Antibody Fv variants against L-rhamnose mutarotase

The target is L-rhamnose mutarotase from Pseudomonadota: MQIRAFRMSLNPGQEVEYQRRHAEIWPDLAELLKASGIRWYRIFLDREHHALFALMFLEDEHQVDCLPEQAIMQKWWEYMADLMPANADKSPVSVDLEEMFSLYPQVMP

The starting Fv, numbered sequentially along each chain, is: VH: QVQLVQSGAEVKKPGASVKVSCKAFGYTFTSYDIHWVRQAPGQGLEWVGWIMLKSGNTNYAQKFQGRVTMTRDTSISTAYMELSRLRSDDTAVYYCARSNPEQLEMDIWGQGTMVTVSS VL: DIQMTQSPSSVSASVGDRVTIACRASESILKFLNWYQQRPGKAPQLLIYAADRLQSGVPSRFSGSGSGTDFTLTINSLQPEDFATYYCQQVVFTFWTFGGGTKLEIK

Predicted complex (target, then binder):
């Protein structure tokens, strides 16, 4: 089981719409994400700083790094690009986060 | 009724360019994407690329990169494909088709545009 | 680059027959596979999307199955209007690929 954490930004005032779009995530995209080896995935909002913190638990043989090559993933990023800073390929601008502590490094999911 | 209507047949010389249009009727144009697919005489279907009609962003098959440009004019619900530096093996029927970005199916196709490249 | 292989390349069958057409992807495409029918001189028409979902207006004698790398289009009780070429298509990647086609000839 691998853990990835990253931070993104949300345009001020887009919090409700961001949440609404994810609540209505495209079923075929959700299936792709699960099939790519994502076992657990949460995104948290720091409302004061407009920051989104994401945490993924990944299977050891995951294909998450192939998601940029997936058509429906690119279509989703295009759909979401009006709510947040995006790269030229429309993926969200993000910063990888380093793990600084784990209480249960060997037994956590 | 929902349909895509393409521009008429073209005859071109090698080295020229062709621009094919695809006009949408009966639906919200920018809610879908447009794909271009070609078929050489007696051959199978070959995907050329797509354009996302809301943003104008494009993705082209590698063999066409640098020779194809896809655009749209949302004010008249029309998509375009321009292919440059034409060769005789570009002779084909060129189709436009719409796709639903959430399901990725090409459910409505234009009638096709025959492009003939000959000297 | 992903390869989509259809078999057979052609098949002859009689009205009322069951016909099965195979499509194989060179790597897993999950269920991101469409099937199209093209009658002579006409544009292709969508039959099946997401491997097994029947497009609205398509007769129920058509069905699709499979996931991963191996997919099947089945036509139950073949009709004269089913004379056409059938194409599979992967839509999992940002570049889309058609199979080479299967020509169905009615005896």
């Amino acid at each position: 089981m691998q853990i990835r954490a990253f931070r993104m930004s949300l345009n001020p005032g887009q919090e409700v719409e961001y949440q609404r779009r994810h609540a209505e995530i495209w079923p075929d995209l959700a299936e792709l994400l699960k099939a790519s080896g994502i076992r657990w995935y949460r995104i948290f909002l720091d409302r004061e700083h407009h920051a989104l913190f994401a945490l993924m638990f990944l299977e050891d043989e995951h294909q998450v790094d192939c998601l940029p090559e997936q058509a429906i993933m690119q279509k989703w990023w295009e759909y979401m690009a009006d709510l947040m800073p995006a790269n030229a390929d429309k993926s969200p601008v993000s910063v990888d986060l380093e793990e600084m502590f784990s209480l249960y490094p060997q037994v956590m999911p | 009724q929902v349909q895509l209507v393409q521009s008429g047949a073209e005859v071109k010389k090698p080295g020229a360019s062709v621009k094919v249009s695809c006009k949408a009727f009966g639906y919200t144009f920018t809610s879908y994407d447009i794909h271009w697919v070609r078929q050489a005489p007696g051959q199978g279907l070959e995907w050329v690329g797509w354009i996302m009609l809301k943003s104008g962003n494009t993705n082209y098959a590698q063999k066409f990169q640098g020779r194809v440009t896809m655009t749209r004019d949302t004010s008249i619900s029309t998509a375009y494909m321009e292919l440059s530096r034409l060769r005789s093996d570009d002779t084909a029927v060129y189709y436009c088709a719409r796709s639903n970005p959430e399901q990725l199916e090409m459910d409505i196709w234009g009638q096709g545009t025959m492009v003939t490249v000959s000297s | 680059d992903i390869q989509m292989t259809q078999s057979p390349s052609s098949v002859s069958a009689s009205v009322g027959d069951r016909v099965t057409i195979a499509c194989r992807a060179s790597e897993s495409i999950l269920k991101f596979l469409n099937w199209y029918q093209q009658r002579p001189g006409k544009a292709p028409q969508l039959l099946i999307y997401a491997a097994d979902r029947l497009q609205s207006g398509v007769p129920s004698r058509f069905s699709g199955s499979g996931s991963g790398t191996d997919f099947t289009l089945t036509i139950n009780s073949l009709q004269p209007e089913d004379f056409a070429t059938y194409y599979c298509q992967q839509v999992v990647f940002t570049f889309w690929t058609f199979g080479g086609g299967t020509k169905l000839e009615i005896k």

All structures and binding outcomes here are predicted, and none is measured.

Step 1 combines VH Asp33Trp, VH Met52Arg and VL Phe32Val. In the starting design, the first incumbent, VH Asp33 (CDR-H1) forms a salt bridge with target Lys75, VH Met52 (CDR-H2) lies against target Lys75 and Glu78, and VL Phe32 (CDR-L1) covers target Asp28, Leu32 and Ile72. Set against the incumbent, the variant is predicted to be a far weaker binder. No reliable pose emerges; losing the salt bridge may matter, but the mutations cannot be judged separately.

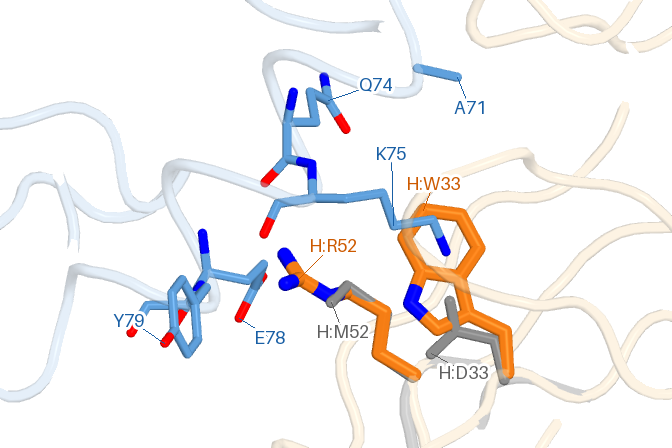
VH Met52Arg and Asp33Trp are overlaid on the incumbent's pose near target Lys75 and Glu78, with old side chains gray, new ones orange and target residues blue. These views use one predicted model apiece and draw its polar contacts as dashes; a bond that most other predictions lack is treated as absent in the text.

Step 2, VH Ser55Lys, replaces a CDR-H2 serine that hydrogen-bonds to target Glu78. Predicted binding worsens sharply. The Fv cannot be placed with confidence, and the contacts do not explain why lysine fares poorly beside an acidic residue.

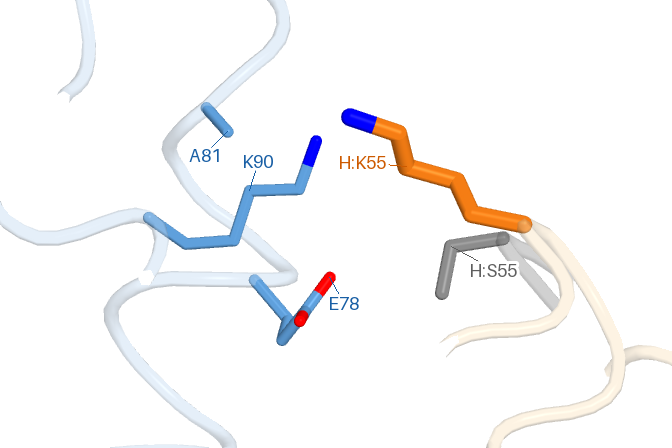
VH Ser55Lys is overlaid on the incumbent's pose near target Glu78, Ala81 and Lys90.

Step 3 introduces VH Asp33Leu, VH Ser55Phe and VL Arg53Phe. The original VH residues engage target Lys75 and Glu78, while VL Arg53 (CDR-L2) forms a salt bridge with target Asp28. The computed affinity trails the incumbent's by a wide margin. No dependable complex results, plausibly because hydrophobic side chains cannot replace these polar interactions.

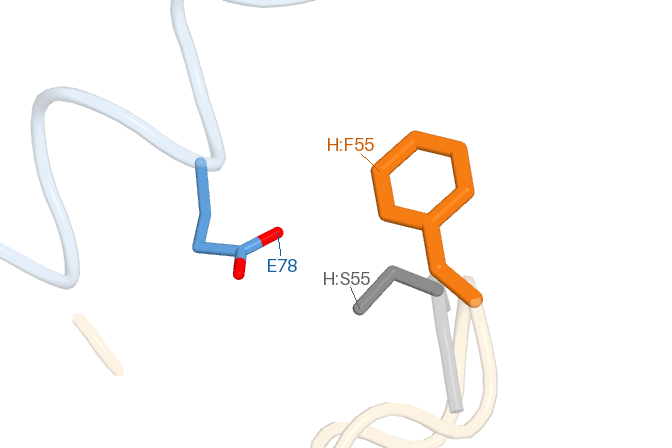
VH Ser55Phe is overlaid on the incumbent's pose beside target Glu78.

Step 4 makes VH Trp50Tyr, Met52Lys and Leu104Ile. All three original residues press against target Lys75, and VH Leu104 (CDR-H3) also meets target Ile72. For this variant, predicted affinity falls steeply. Its binding mode is uncertain; altered packing and added positive charge around target Lys75 could both contribute.

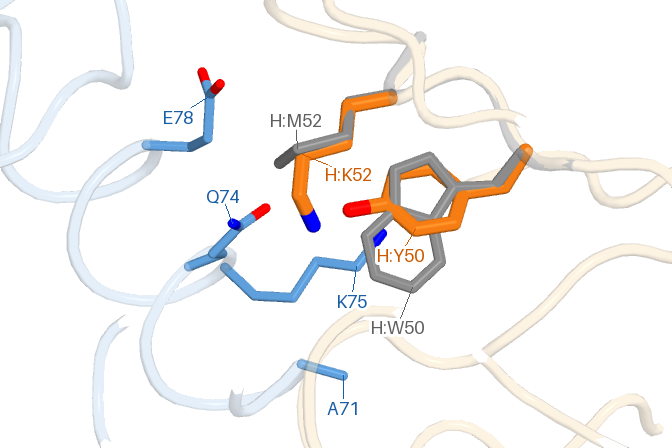
VH Met52Lys and Trp50Tyr are overlaid on the incumbent's pose near target Gln74, Lys75 and Glu78.

Step 5, VL Arg53Tyr, changes only the salt-bridge partner of target Asp28. The variant is modelled as a much weaker binder than the incumbent. It has no trustworthy pose, suggesting that a neutral hydroxyl cannot stand in for the positive charge.

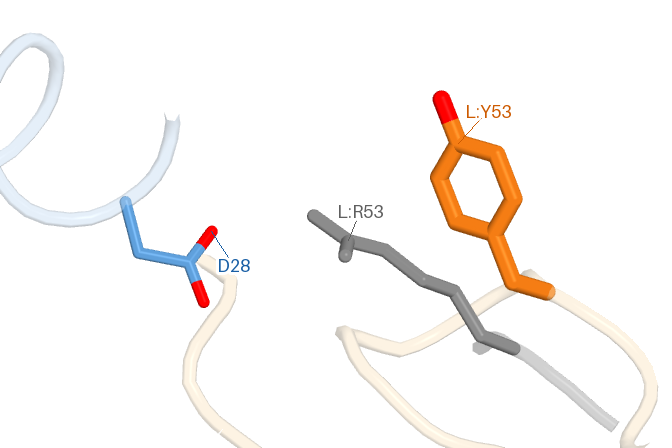
VL Arg53Tyr is shown with target Asp28.

Step 6 is VL Thr94Gln in CDR-L3, where threonine rests against target Glu69 and Gln74 and shares a backbone hydrogen bond with the former. Computed binding worsens greatly. No convincing placement is found; the longer, unbranched side chain may fit poorly where the backbones meet.

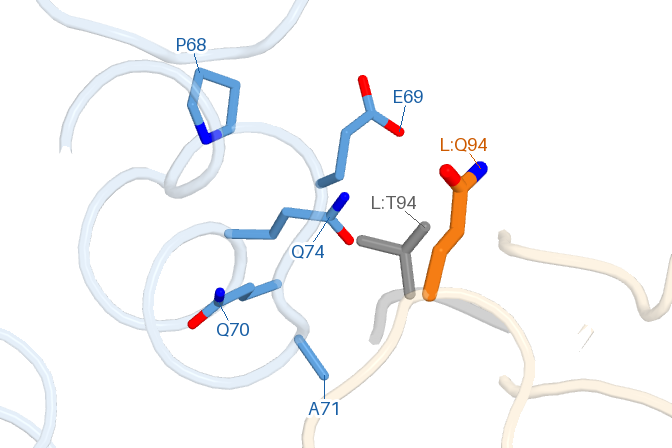
VL Thr94Gln is shown with target Glu69, Gln70 and Gln74.

Step 7, VH Ser99Asp, alters a CDR-H3 residue with no consistent target contact. The predicted affinity far exceeds the incumbent's, and the mutation is carried forward. The aspartate joins VH Asp33 in forming a salt bridge with target Lys75. VH Ser55 gains a backbone hydrogen bond to target Glu78, while hydrogen bonds from VH Asn57 to target Glu78 and from VH Glu102 to target Trp26 disappear. Fuller pairing of the lysine's charge probably outweighs these losses.

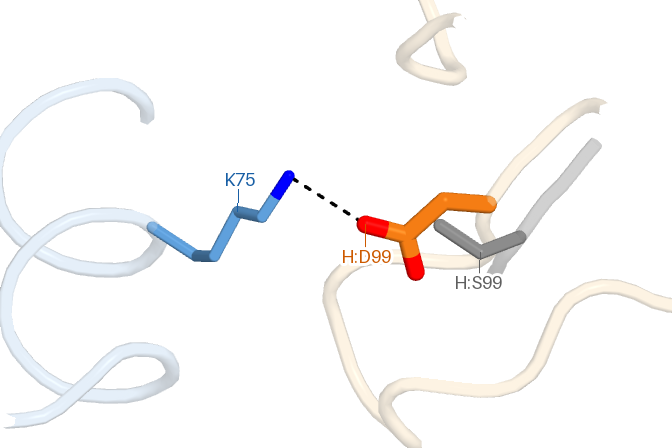
VH Ser99Asp is shown with target Lys75.

Step 8, VH Glu102Asp, shortens a CDR-H3 side chain lying against target Trp26. Expected affinity falls relative to the new incumbent. The contact and charge both persist, so the contacts leave the decline unexplained.

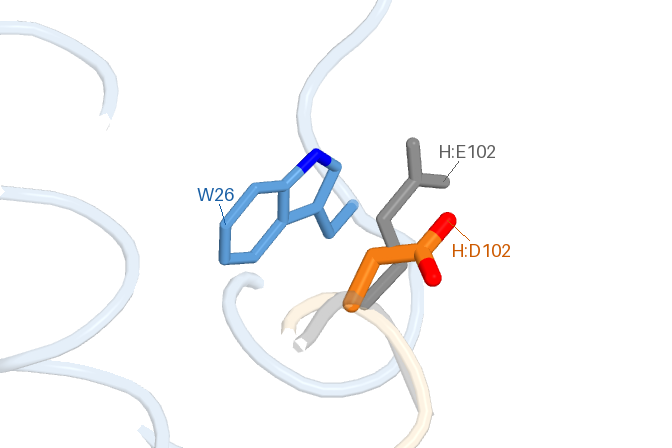
VH Glu102Asp is shown with target Trp26.

Step 9 makes VH Met52Lys alone, where methionine now touches target Gln74, Lys75 and Glu78. The variant is predicted to be a far weaker binder than the incumbent. Its pose is unresolved. The two side chains are similar in size, so the likely cost is placing a positive charge beside target Lys75.

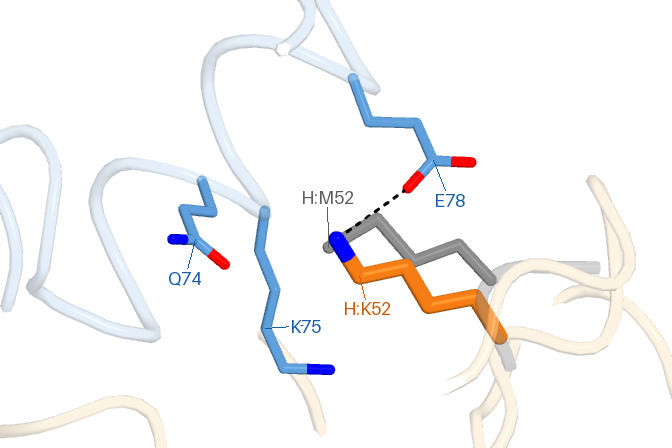
VH Met52Lys is shown with target Gln74, Lys75 and Glu78.

Step 10 combines VH Asp33Tyr, Ser55Tyr and Gln103Lys. The aspartate pairs with target Lys75, the serine hydrogen-bonds to target Glu78, and the CDR-H3 glutamine grazes target Asp28. Modelled binding worsens markedly. VH Tyr33 contacts target Lys75 and hydrogen-bonds to target Glu78, VH Tyr55 lies against target Ala81 and Lys90, and VH Lys103 makes a backbone hydrogen bond to target Lys75. These additions apparently cannot repay the lost salt bridge, the lost serine hydrogen bonds and the reduced packing by VH Trp50 and Met52.

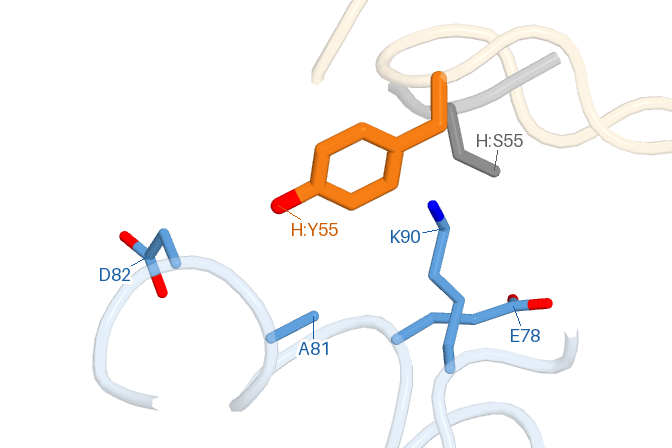
VH Ser55Tyr is shown with target Glu78, Ala81 and Lys90.

Step 11, VH Gln103Thr, changes only the glutamine that skims target Asp28. The computed affinity exceeds the incumbent's, and the mutation is retained alongside VH Ser99Asp. Threonine makes the same marginal contact, so the contacts do not explain the gain, although its branched side chain might steady the loop.

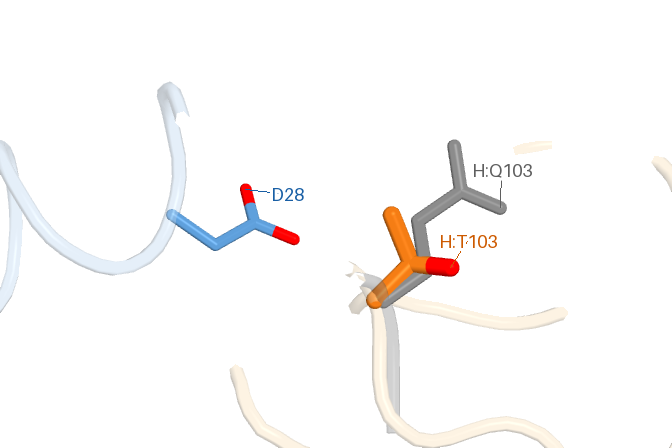
VH Gln103Thr is shown with target Asp28.

Step 12 introduces VH Pro101Val, VH Leu104Val and VL Leu30His. The CDR-H3 proline rests on target Lys75, VH Leu104 on target Ala71, Ile72 and Lys75, and VL Leu30 (CDR-L1) on target Leu32 and Ala35. Predicted affinity falls a long way. VH Val101 only brushes target Trp26 and Lys75, VH Val104 keeps just target Ile72, and VL His30 just target Ala35. Despite new backbone hydrogen bonds from CDR-H3 to target Lys75, thinner packing and loss of the VL Arg53 salt bridge probably dominate.

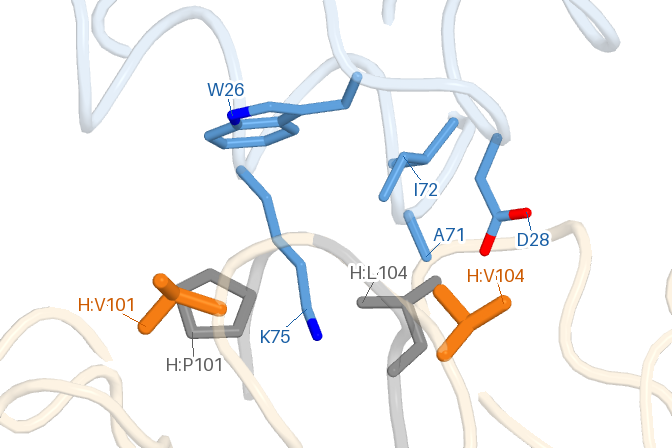
VH Leu104Val and Pro101Val are shown with target Trp26, Ile72 and Lys75.

Step 13, VH Met52Asn, again replaces the methionine spanning target Gln74, Lys75 and Glu78. The variant is computed to be a weaker binder than the incumbent. Asparagine reaches only target Glu78, and VH Leu104 and VL Trp96 lose their packing against target Ala71, although VH Asn57 regains its hydrogen bond. Together with the lysine result, this suggests a need for both length and nonpolar character.

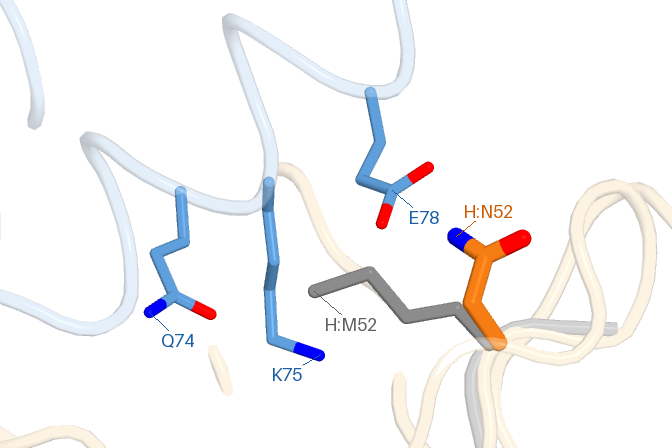
VH Met52Asn is shown with target Gln74, Lys75 and Glu78.

Step 14 combines VH Ser55Glu with VL Phe93Asn and Thr94Val in CDR-L3. The serine hydrogen-bonds to target Glu78, the phenylalanine lies on target Gln70, and the threonine meets target Glu69 and Gln74. Predicted binding improves, and all three mutations are kept. VH Glu55 retains the backbone hydrogen bond and settles against target Glu78 and Ala81. VL Val94 preserves the backbone pairing and contacts target Glu69 and Gln70, while VL Asn93 makes only glancing contact. Nearby, VH Lys54 gains a hydrogen bond to the backbone of target Tyr79 but approaches the like-charged target Arg21, and VH Trp50 reaches target Gln74. Better packing may be responsible, though no single mutation can be credited.

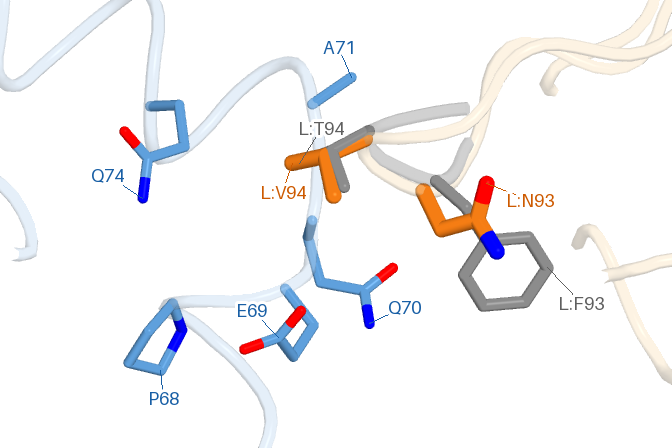
VL Thr94Val and Phe93Asn are shown with target Glu69, Gln70 and Ala71.

Step 15, VH Pro101Leu, replaces the proline resting on target Lys75. The modelled affinity trails far behind the incumbent's. Leucine scarcely reaches target Trp26 and Lys75, VH Met52 loses its packing against that lysine, and VH Asp33 comes close to the like-charged target Glu78. Although some contacts form elsewhere, proline's rigid ring probably maintains a better fit around the lysine.

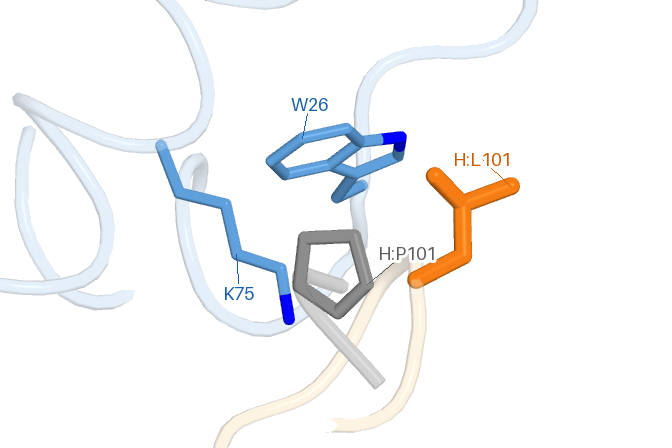
VH Pro101Leu is shown with target Trp26 and Lys75.

Step 16, VH Glu55Arg, reverses the charge of the residue lying against target Glu78 and Ala81. Predicted affinity stays about level, and the incumbent stands. Arginine keeps that packing and forms a salt bridge with target Glu78, but the backbone hydrogen bond there is lost, as is the bond from VH Lys54 to target Tyr79. The gains and losses may cancel.

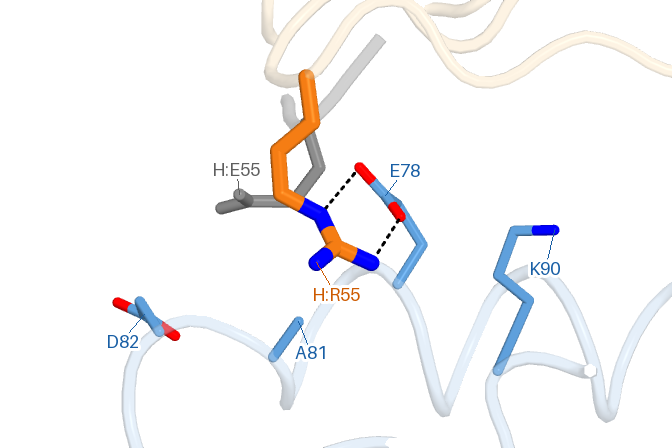
VH Glu55Arg is shown with target Glu78 and Ala81.

The best design comes from step 14 and is predicted to bind far better than the start. It carries VH Ser55Glu, Ser99Asp and Gln103Thr with VL Phe93Asn and Thr94Val: VH: QVQLVQSGAEVKKPGASVKVSCKAFGYTFTSYDIHWVRQAPGQGLEWVGWIMLKEGNTNYAQKFQGRVTMTRDTSISTAYMELSRLRSDDTAVYYCARDNPETLEMDIWGQGTMVTVSS VL: DIQMTQSPSSVSASVGDRVTIACRASESILKFLNWYQQRPGKAPQLLIYAADRLQSGVPSRFSGSGSGTDFTLTINSLQPEDFATYYCQQVVNVFWTFGGGTKLEIK

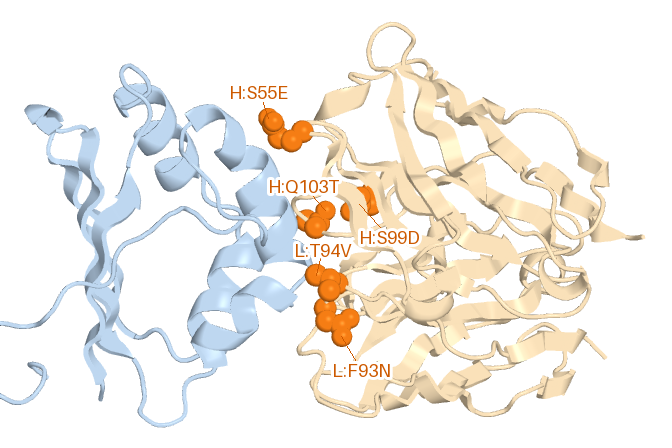
The final complex has the target in pale blue, the binder in pale orange and side chains differing from the start as orange spheres.

The predictions favor a binder that encloses target Lys75, with carboxylates at VH 33 and 99 and packing from VH Trp50, Met52, Pro101 and Leu104. Single mutations support aspartate at VH 99, a long nonpolar side chain at VH 52 and proline at VH 101; the other three positions change only in combinations. Around this core, the models prefer arginine at VL 53 opposite target Asp28, glutamate over aspartate at VH 102, threonine over glutamine at VH 103, and a small branched residue at VL 94, where the backbones pair. VH 55 accepts glutamate or arginine, yet lysine there fares badly in the starting design, so charge alone is a poor guide. The predictions argue against putting positive charge at VH 52, trimming the packing around target Lys75, or trading salt bridges for bulky neutral side chains.